The target is a metal-binding protein from Alphaproteobacteria, and the sequence shown may be one domain of it.

Target sequence: MLAIGFAALSPLASLPARAAAIRGTAYKAPGCNCCDLWADHMREAGFDIRMFEDTDLAVRKIRHGITSDLASCHTALIDGYVVEGHVPAKFVRRLLSERPEGVAGISVPGMPVGTPGMPGPKAGPVDVLAFGNGRPKVYATF

Starting binder, the first incumbent: EREFYFNGITEKEKIEAFEYFKEKNGGDAEKALSALSKLLYKQFPGDFAEHYEVILAFYDRFVRQ

Folding the sequences together gives this model.
């Protein structure tokens, strides 16, 4: 007898997940105003980002596997993923939807002009890099 | 308390600051690294990637050993 009492299997997909803001905690280098502008970009996209100055930011980055070629002015922790730097909210949302195997996080290294929180025109294409297993890989380009 | 003023920071100056912080923290290399990174981030926020590469090298050399 397969009396499957999983009344919640299909209905869990009907829960209004979009009604709850996705919380994130971000850590910035002292004196970084562009980090706050990035957080505002994320909030406009529906994330609940809390930004803190972190005197141990470098050790935090090391513990999250962030190499110098990935590093930026702030490090965010969002729903189990590391989001490093001025990543557009749409790629963070895509990351959370896809949850790709072997990925610990995504990064926009440095502070490229024209990325969220860095006013001005982009100088060219900007790569979002996925990291966590092996060499970083291009996740998206914008 | 010794102040470090980095003006086109050399590796020697970063090592000197690291050793000073290590002495002040009872030989604790990880605490010394945290103090060095805080100093570099505070004084040179626009150069964080360059300074972070140094911090990684110091971690591998002096902390991870």
């Amino acid at each position: 007898m397969l009396a499957i009492g999983f009344a919640a299997l299909s209905p869990l997909a009907s829960l209004p997940a979009r009604a709850a803001a996705i919380r994130g905690t971000a850590y910035k280098a002292p004196g970084c105003n562009c980090c706050d502008l990035w957080a505002d970009h994320m909030r406009e996209a529906g994330f609940d980002i809390r930004m803190f100055e972190d005197t141990d930011l470098a050790v935090r980055k090391i513990r999250h596997g962030i190499t110098s070629d990935l590093a930026s002015c702030h490090t965010a922790l969002i729903d189990g993923y590391v989001v490093e730097g001025h990543v557009p909210a749409k790629f963070v949302r895509r990351l959370l939807s896809e949850r790709p195997e072997g990925v610990a996080g995504i990064s926009v290294p440095g502070m490229p002009v024209g990325t969220p929180g860095m006013p001005g025109p982009k100088a060219g294409p900007v790569d979002v890099l996925a990291f966590g297993n092996g060499r970083p890989k291009v996740y998206a380009t914008f | 308390e010794r102040e470090f003023y980095f003006n086109g920071i050399t590796e020697k100056e970063k090592i000197e600051a690291f050793e000073y912080f290590k002495e002040k923290n009872g030989g604790d290399a990880e605490k010394a690294l945290s103090a060095l990174s805080k100093l570099l981030y505070k004084q040179f926020p626009g150069d964080f990637a360059e300074h972070y590469e140094v911090i990684l090298a110091f971690y591998d050399r002096f902390v991870r050993q």

Every structure and every binding outcome described here comes from a structure prediction model; none has been measured in an assay.

## Candidate 1: A49M

For the A49M variant, the predicted binding affinity improves, and the candidate becomes the incumbent. Position 49 lies on the binder's helix 3. The original alanine is too short to do more than approach the target's S68. The methionine reaches a different patch, packing against the target's S72, C73 and M111. The whole predicted pose shifts as well: the binder's Y41 now also rests on P30 and T55, while Y52 loses its contact with I62 and its hydrogen bond to that residue's backbone. A likely reason for the gain is size, since a longer nonpolar side chain can cover surface that alanine leaves open. The shift in pose means that the new side chain may not account for all of it.

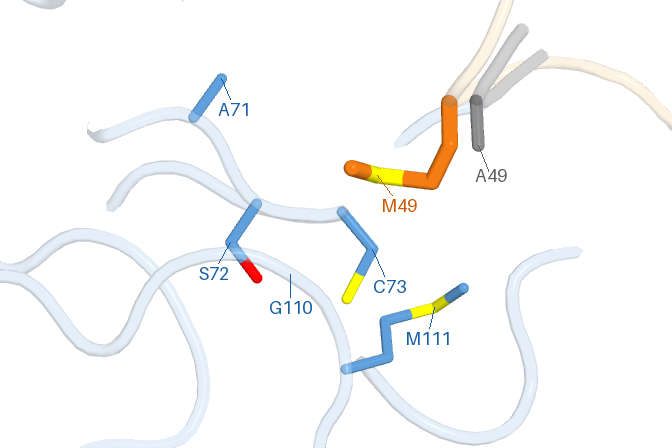
Close-up of A49M, with the old binder laid onto the new pose: old side chain gray, new one orange, and the target's A71, S72, C73, G110 and M111 blue. The close-ups each come from a single predicted structure, whose polar contacts are dashed; a bond that most other predictions lack is treated as absent in the text.

## Candidate 2: E30D

Computed for E30D: essentially unaltered binding to the target, so the incumbent stays. E30 sits on helix 2 of the binder, where its carboxylate forms a salt bridge with the target's R63. Aspartate carries the same negative charge on a side chain one carbon shorter, and in the model it makes no steady contact with the target. The shorter reach probably explains the lost salt bridge. That the predicted affinity hardly moves suggests that this ion pair, at the edge of the interface, contributes little.

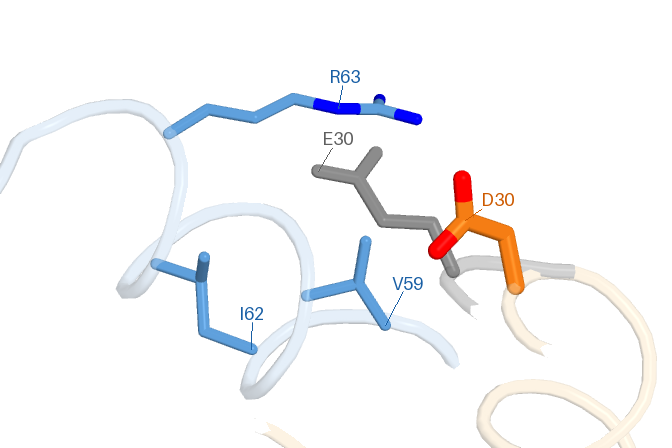
Close-up of E30D beside the target's V59, I62 and R63.

## Candidate 3: Y52F

Y52F is predicted to render the binder more potent than the incumbent at binding the target, and it is carried forward. Residue 52 is on helix 3, facing the target. The tyrosine packs on L57, A58, K61, S72 and C73 and forms a hydrogen bond to the backbone of C73. Phenylalanine, which is tyrosine without its hydroxyl, gives up that bond and settles against A58, K61, I66, T67 and A71. Nearby, the binder's L33 gains packing on V59, and E53 gains a hydrogen bond to S68. The inference is that a purely nonpolar ring suits this largely greasy surface better than one carrying a polar group, even at the price of a hydrogen bond.

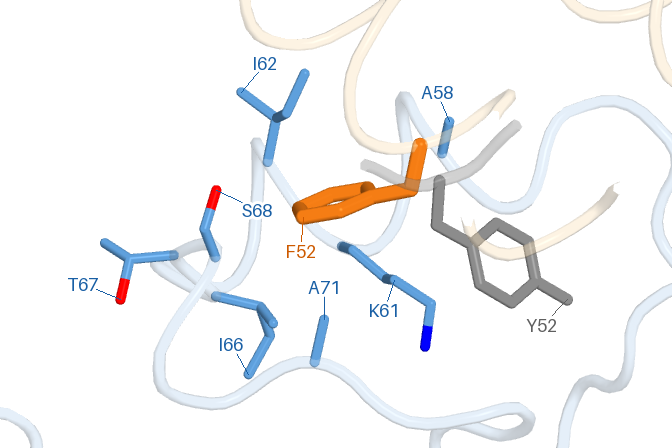
Close-up of Y52F with the target's A58, K61, I62, I66, T67, S68 and A71.

## Candidate 4: E11L

According to the structural model, E11L decreases binding to the target, and the incumbent is retained. E11 belongs to helix 1 of the binder, away from the interface. Neither the glutamate nor the leucine that replaces it makes steady contact with the target, so this mutation exchanges a charged side chain for a nonpolar one without touching the partner. The contacts therefore offer no explanation for the predicted loss.

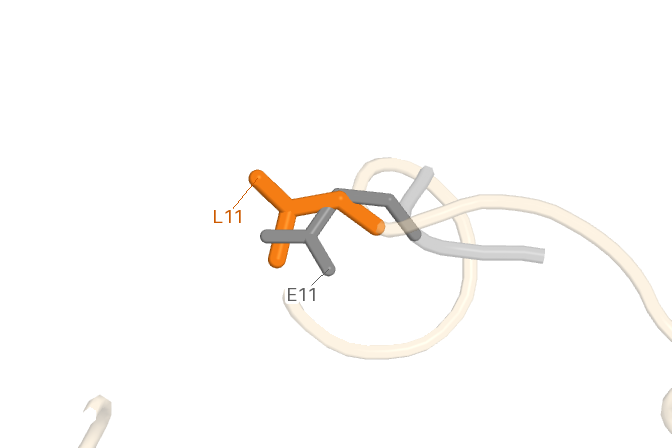
Close-up of E11L, where no target residue is close enough to be drawn.

## Candidate 5: E53K

Evaluated E53K: this binder is predicted to bind about as strongly as the incumbent, which keeps its place. In the incumbent, E53 on helix 3 hydrogen-bonds to the target's S68. Lysine reverses the charge and only comes near that serine. Other contacts rearrange too: S37 loses its hydrogen bond to the backbone of T55, K38 and L33 lose their packing on T55 and V59, and M49 and F48 each pick up a cysteine, C73 and C32 respectively. S68 is uncharged, which may be why reversing the charge opposite it costs so little.

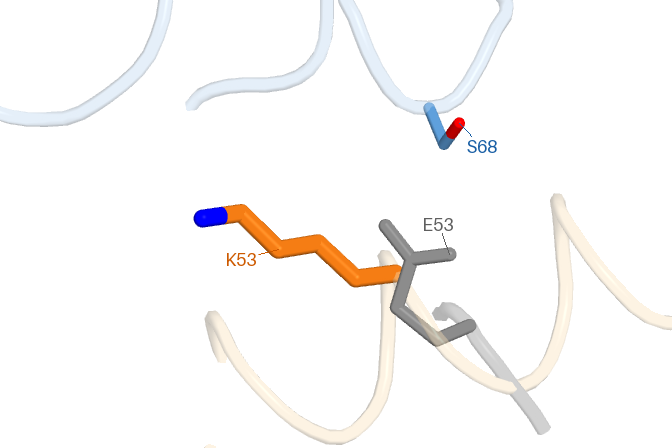
Close-up of E53K beside the target's S68.

## Candidate 6: K42R

Computed K42R against the incumbent; the predicted outcome is flat for binding, and the incumbent stays. K42 is on helix 2 but makes no steady contact with the target, and arginine makes none either. Both side chains are long and positively charged. A like-for-like exchange at a position that does not engage the partner would be expected to change little, and the prediction agrees.

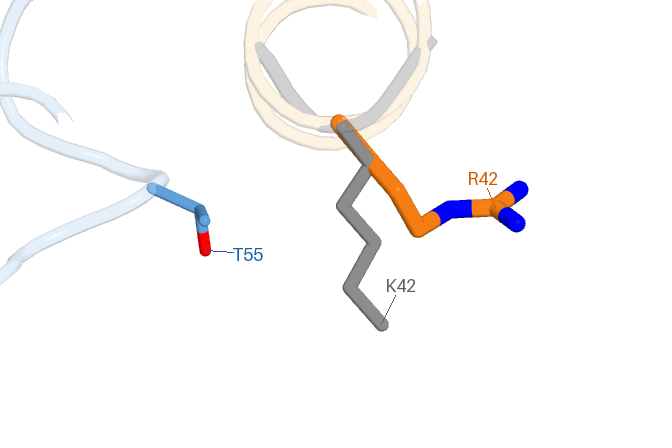
Close-up of K42R, with the target's T55 the nearest residue drawn.

## Candidate 7: L56Y

For the L56Y variant, the predicted binding affinity holds roughly steady, and the incumbent is kept. L56, on helix 3, packs on the target's I62. The larger, aromatic tyrosine keeps that contact and adds T67, while the neighboring F52 also comes to rest on I62 and F48 gains C32. The added packing brings no predicted advantage. One plausible reading is that leucine already fills this spot adequately, so extra bulk has little left to gain.

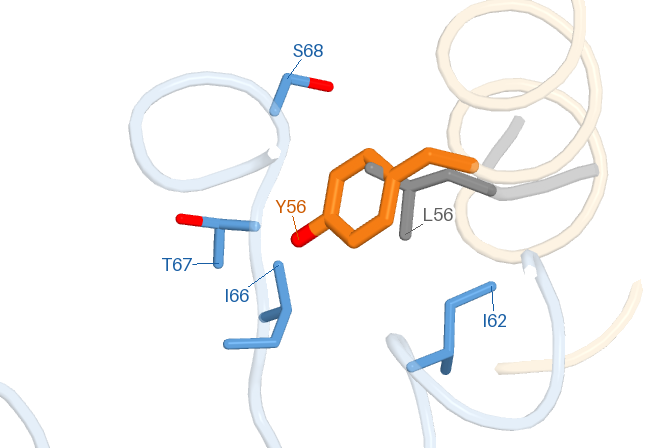
Close-up of L56Y with the target's I62, I66, T67 and S68.

## Candidate 8: L56M

Computed for L56M: much weaker binding to the target, and the incumbent stands. The same position on helix 3 now carries methionine, nonpolar like leucine but unbranched and more flexible. It packs on I62 and T67, the same pair that tyrosine touches in L56Y. Elsewhere, Y41 gains P30 and F52 loses I66. The size of the predicted drop is not explained by these contacts, which closely resemble those of a variant that fares about as well as the incumbent.

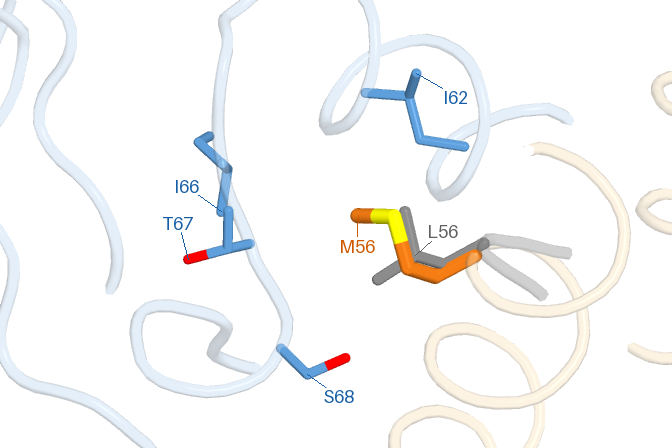
Close-up of L56M with the target's I62, I66, T67 and S68.

## Candidate 9: I55L

I55L is predicted to render the binder less potent than the incumbent at binding the target, so it is not carried forward. I55 sits on helix 3 and packs on the target's A58. Leucine, an isomer with its branch one carbon further out, packs on the same alanine. Around it, Y41 gains P30 and E53 loses its hydrogen bond to S68, although E53K also loses that bond without a clear predicted penalty. The difference in branching may matter where the helix lies close to A58, but the contacts alone do not show it.

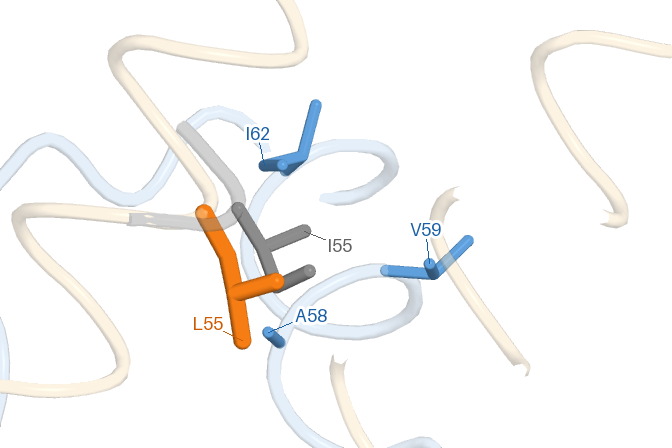
Close-up of I55L with the target's A58, V59 and I62.

## Candidate 10: S37N and F52Y

According to the structural model, S37N and F52Y together strongly decrease binding to the target, and the incumbent remains. On helix 2, S37 hydrogen-bonds to the backbone of T55, and asparagine preserves that bond. On helix 3, F52Y restores the hydroxyl removed earlier; the tyrosine packs on L57, A58 and K61 but no longer on I66, T67 or A71. L33 also loses V59, and K38 loses T55. The retreat of residue 52 from the nonpolar I66 and A71 is consistent with the earlier preference for phenylalanine, yet the two mutations were made together and the loss cannot be assigned to either.

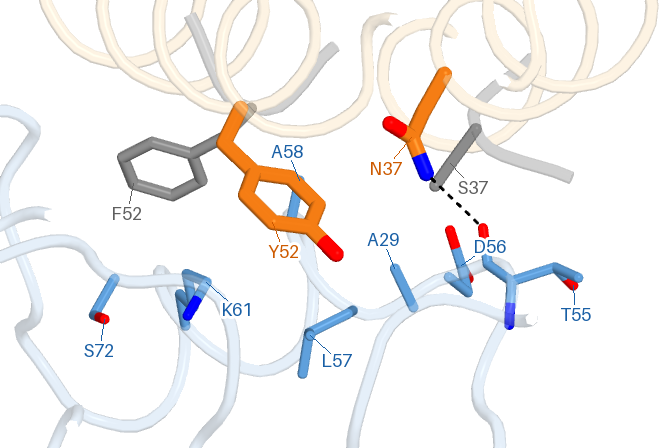
Close-up of F52Y and S37N with the target's A29, T55, D56, L57, A58, K61 and S72.

## Candidate 11: Y41L and D60E

Evaluated Y41L with D60E: this binder is predicted to bind more strongly than the incumbent, and it takes over that role. Y41, on helix 2, packs on the target's A29, T55, L57 and A58; leucine keeps only T55. D60, near the end of helix 3, makes no steady contact, and neither does the glutamate that replaces it, which has the same charge. The larger change is in the neighbors: F48 moves onto L57 and K61, leaving C73 and M111, and F52 adds I62. Perhaps the smaller leucine makes room for F48 to settle there. The pair was never separated, so the credit stays shared.

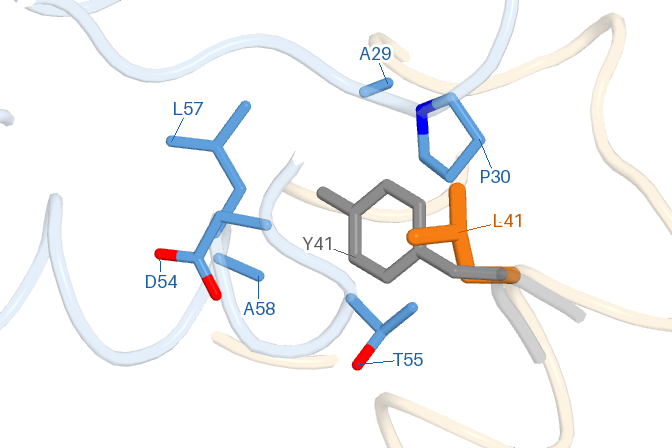
Close-up of Y41L with the target's A29, P30, D54, T55, L57 and A58.

## Candidate 12: E53H and Y59I

Computed E53H with Y59I against the incumbent; the predicted outcome is strongly negative for binding, and the incumbent holds. Both positions are on helix 3. E53 hydrogen-bonds to S68, whereas histidine packs on that serine instead. Y59 packs on I62, and the smaller, non-aromatic isoleucine still does. Further away, F48 drops L57 and returns to C73 and M111, while L33 and K38 lose V59 and T55. This slide back of F48 may be part of the cost, but the contacts do not show which mutation is responsible.

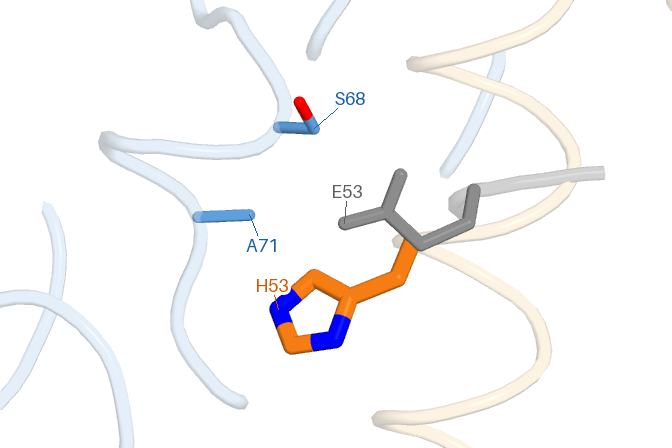
Close-up of E53H with the target's S68 and A71.

## Candidate 13: M49E

For the M49E variant, the predicted binding affinity declines sharply, and the incumbent is unchanged. M49, introduced by the first candidate, packs on the target's A71 and S72. Glutamate is similar in length but negatively charged, and it makes no steady contact at all. The likely reason is polarity: a charged group gains little from a surface that offers it no partner, and the packing supplied by methionine is gone.

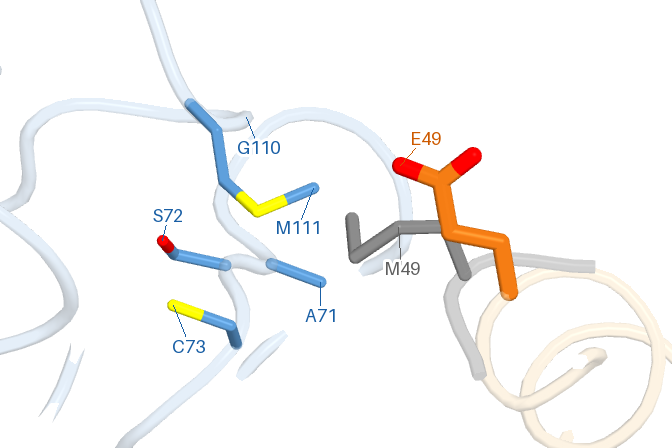
Close-up of M49E with the target's A71, S72, C73, G110 and M111.

## Candidate 14: E30D

Computed for E30D, now retested in the newer incumbent: again, nearly unaltered binding to the target, and no replacement. The salt bridge between E30 and the target's R63 gives way to a loose approach by the shorter aspartate. The result repeats the earlier one in a changed background, which strengthens the inference that this ion pair adds little to the predicted affinity.

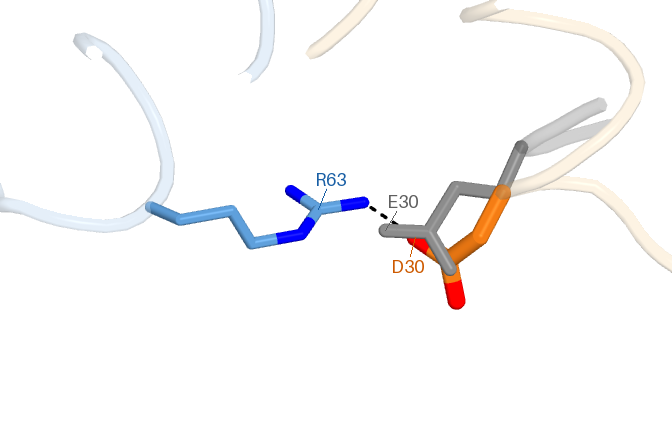
Close-up of E30D beside the target's R63.

## Candidate 15: S37K

S37K is predicted to render the binder far less potent than the incumbent at binding the target, and it is set aside. S37, on helix 2, lies close to T55, D56, A58 and V59 without packing firmly on any of them. Lysine forms a salt bridge with D56, an apparently favorable pairing of opposite charges. However, the pose shifts, S34 loses its own hydrogen bond to D56, L33 leaves V59 and K38 leaves T55. The probable problem is size: a long side chain in a tight place may gain one contact while displacing several others.

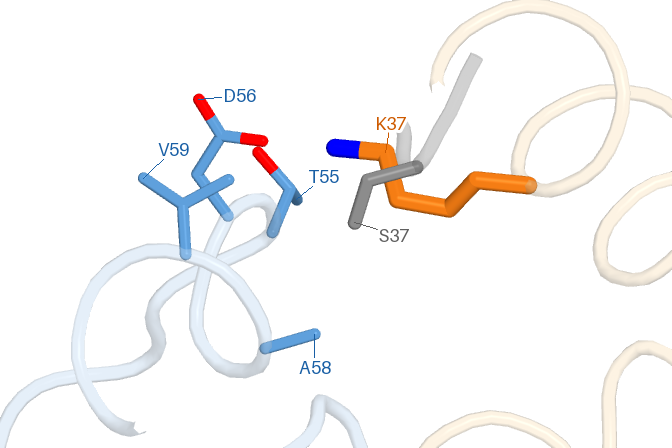
Close-up of S37K with the target's T55, D56, A58 and V59.

## Candidate 16: L33F

According to the structural model, L33F greatly decreases binding to the target, and the incumbent stays. L33, on helix 2, packs on V59. Phenylalanine holds that contact and reaches I62 as well, but F52 loses I66 and E53 loses its hydrogen bond to S68. The bulkier ring may crowd the interface and disturb its neighbors, so that more contact at one position does not mean a better predicted fit overall.

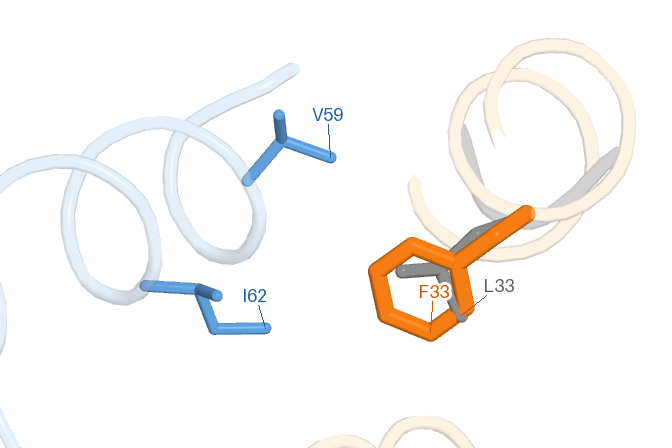
Close-up of L33F with the target's V59 and I62.

## Candidate 17: S34T

Evaluated S34T: this binder is predicted to bind far more weakly than the incumbent, which is retained. S34, on helix 2, hydrogen-bonds to the target's D56. Threonine keeps the hydroxyl but adds a methyl group, and in the model it merely comes near D56 and V59, with the hydrogen bond gone. The extra methyl probably prevents the close approach that serine allows.

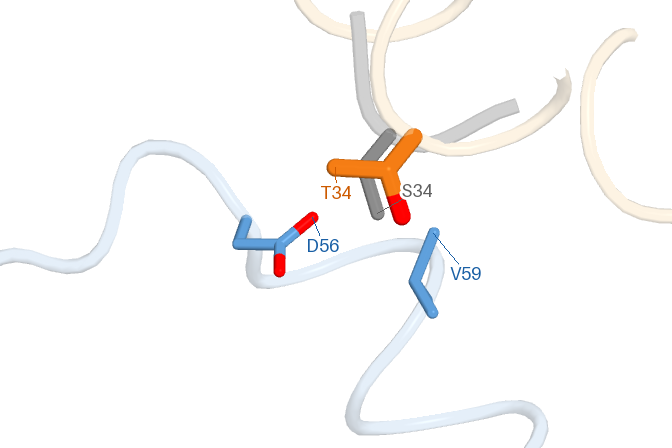
Close-up of S34T with the target's D56 and V59.

## The final design

The overall best is the incumbent set by Y41L with D60E, which also carries A49M and Y52F. Its binding is predicted to be far better than that of the starting binder.

Final sequence: EREFYFNGITEKEKIEAFEYFKEKNGGDAEKALSALSKLLLKQFPGDFMEHFEVILAFYERFVRQ

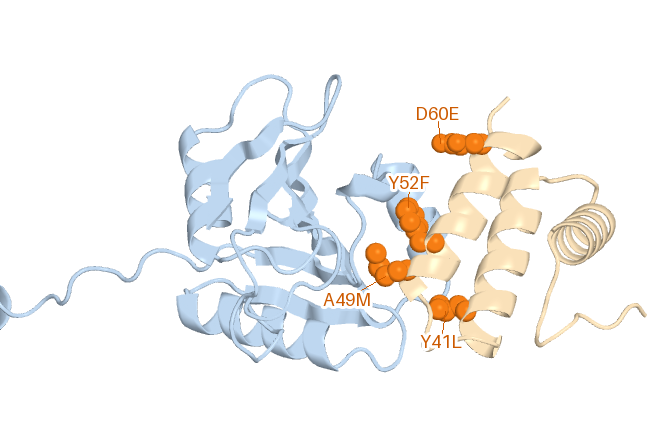
The whole final complex, target pale blue and binder pale orange, with the side chains that differ from the start shown as orange spheres.

## What this target wants from a binder

The predictions favor a nonpolar face on helix 3, laid across the target's L57, A58, K61 and I62 and the loop from I66 to S72. Position 52 favors phenylalanine over tyrosine, a preference isolated once and echoed in a double mutant. Position 49 favors methionine: alanine is predicted to be weaker, and glutamate much weaker. At 56, leucine and tyrosine are predicted to serve about equally, but methionine does badly for no visible reason. At 55, isoleucine is preferred to leucine. F48 packs centrally in the final model, though no substitution tests it.

On helix 2, the predictions favor small or compact side chains. Serine at 34 is preferred to threonine, serine at 37 to lysine, and leucine at 33 to phenylalanine. Leucine at 41 looks favorable, with the reservation that it arrived together with D60E.

Charge at the rim appears to matter less. Shortening E30 changes little in either background, and E53 tolerates lysine; its replacement by histidine was tried only alongside Y59I, so that loss remains unassigned. What the predictions advise against is charge at 49, added bulk at 33, 34 or 37, and judging a mutation by its own new contacts alone, since several that gain contacts are still predicted to bind worse.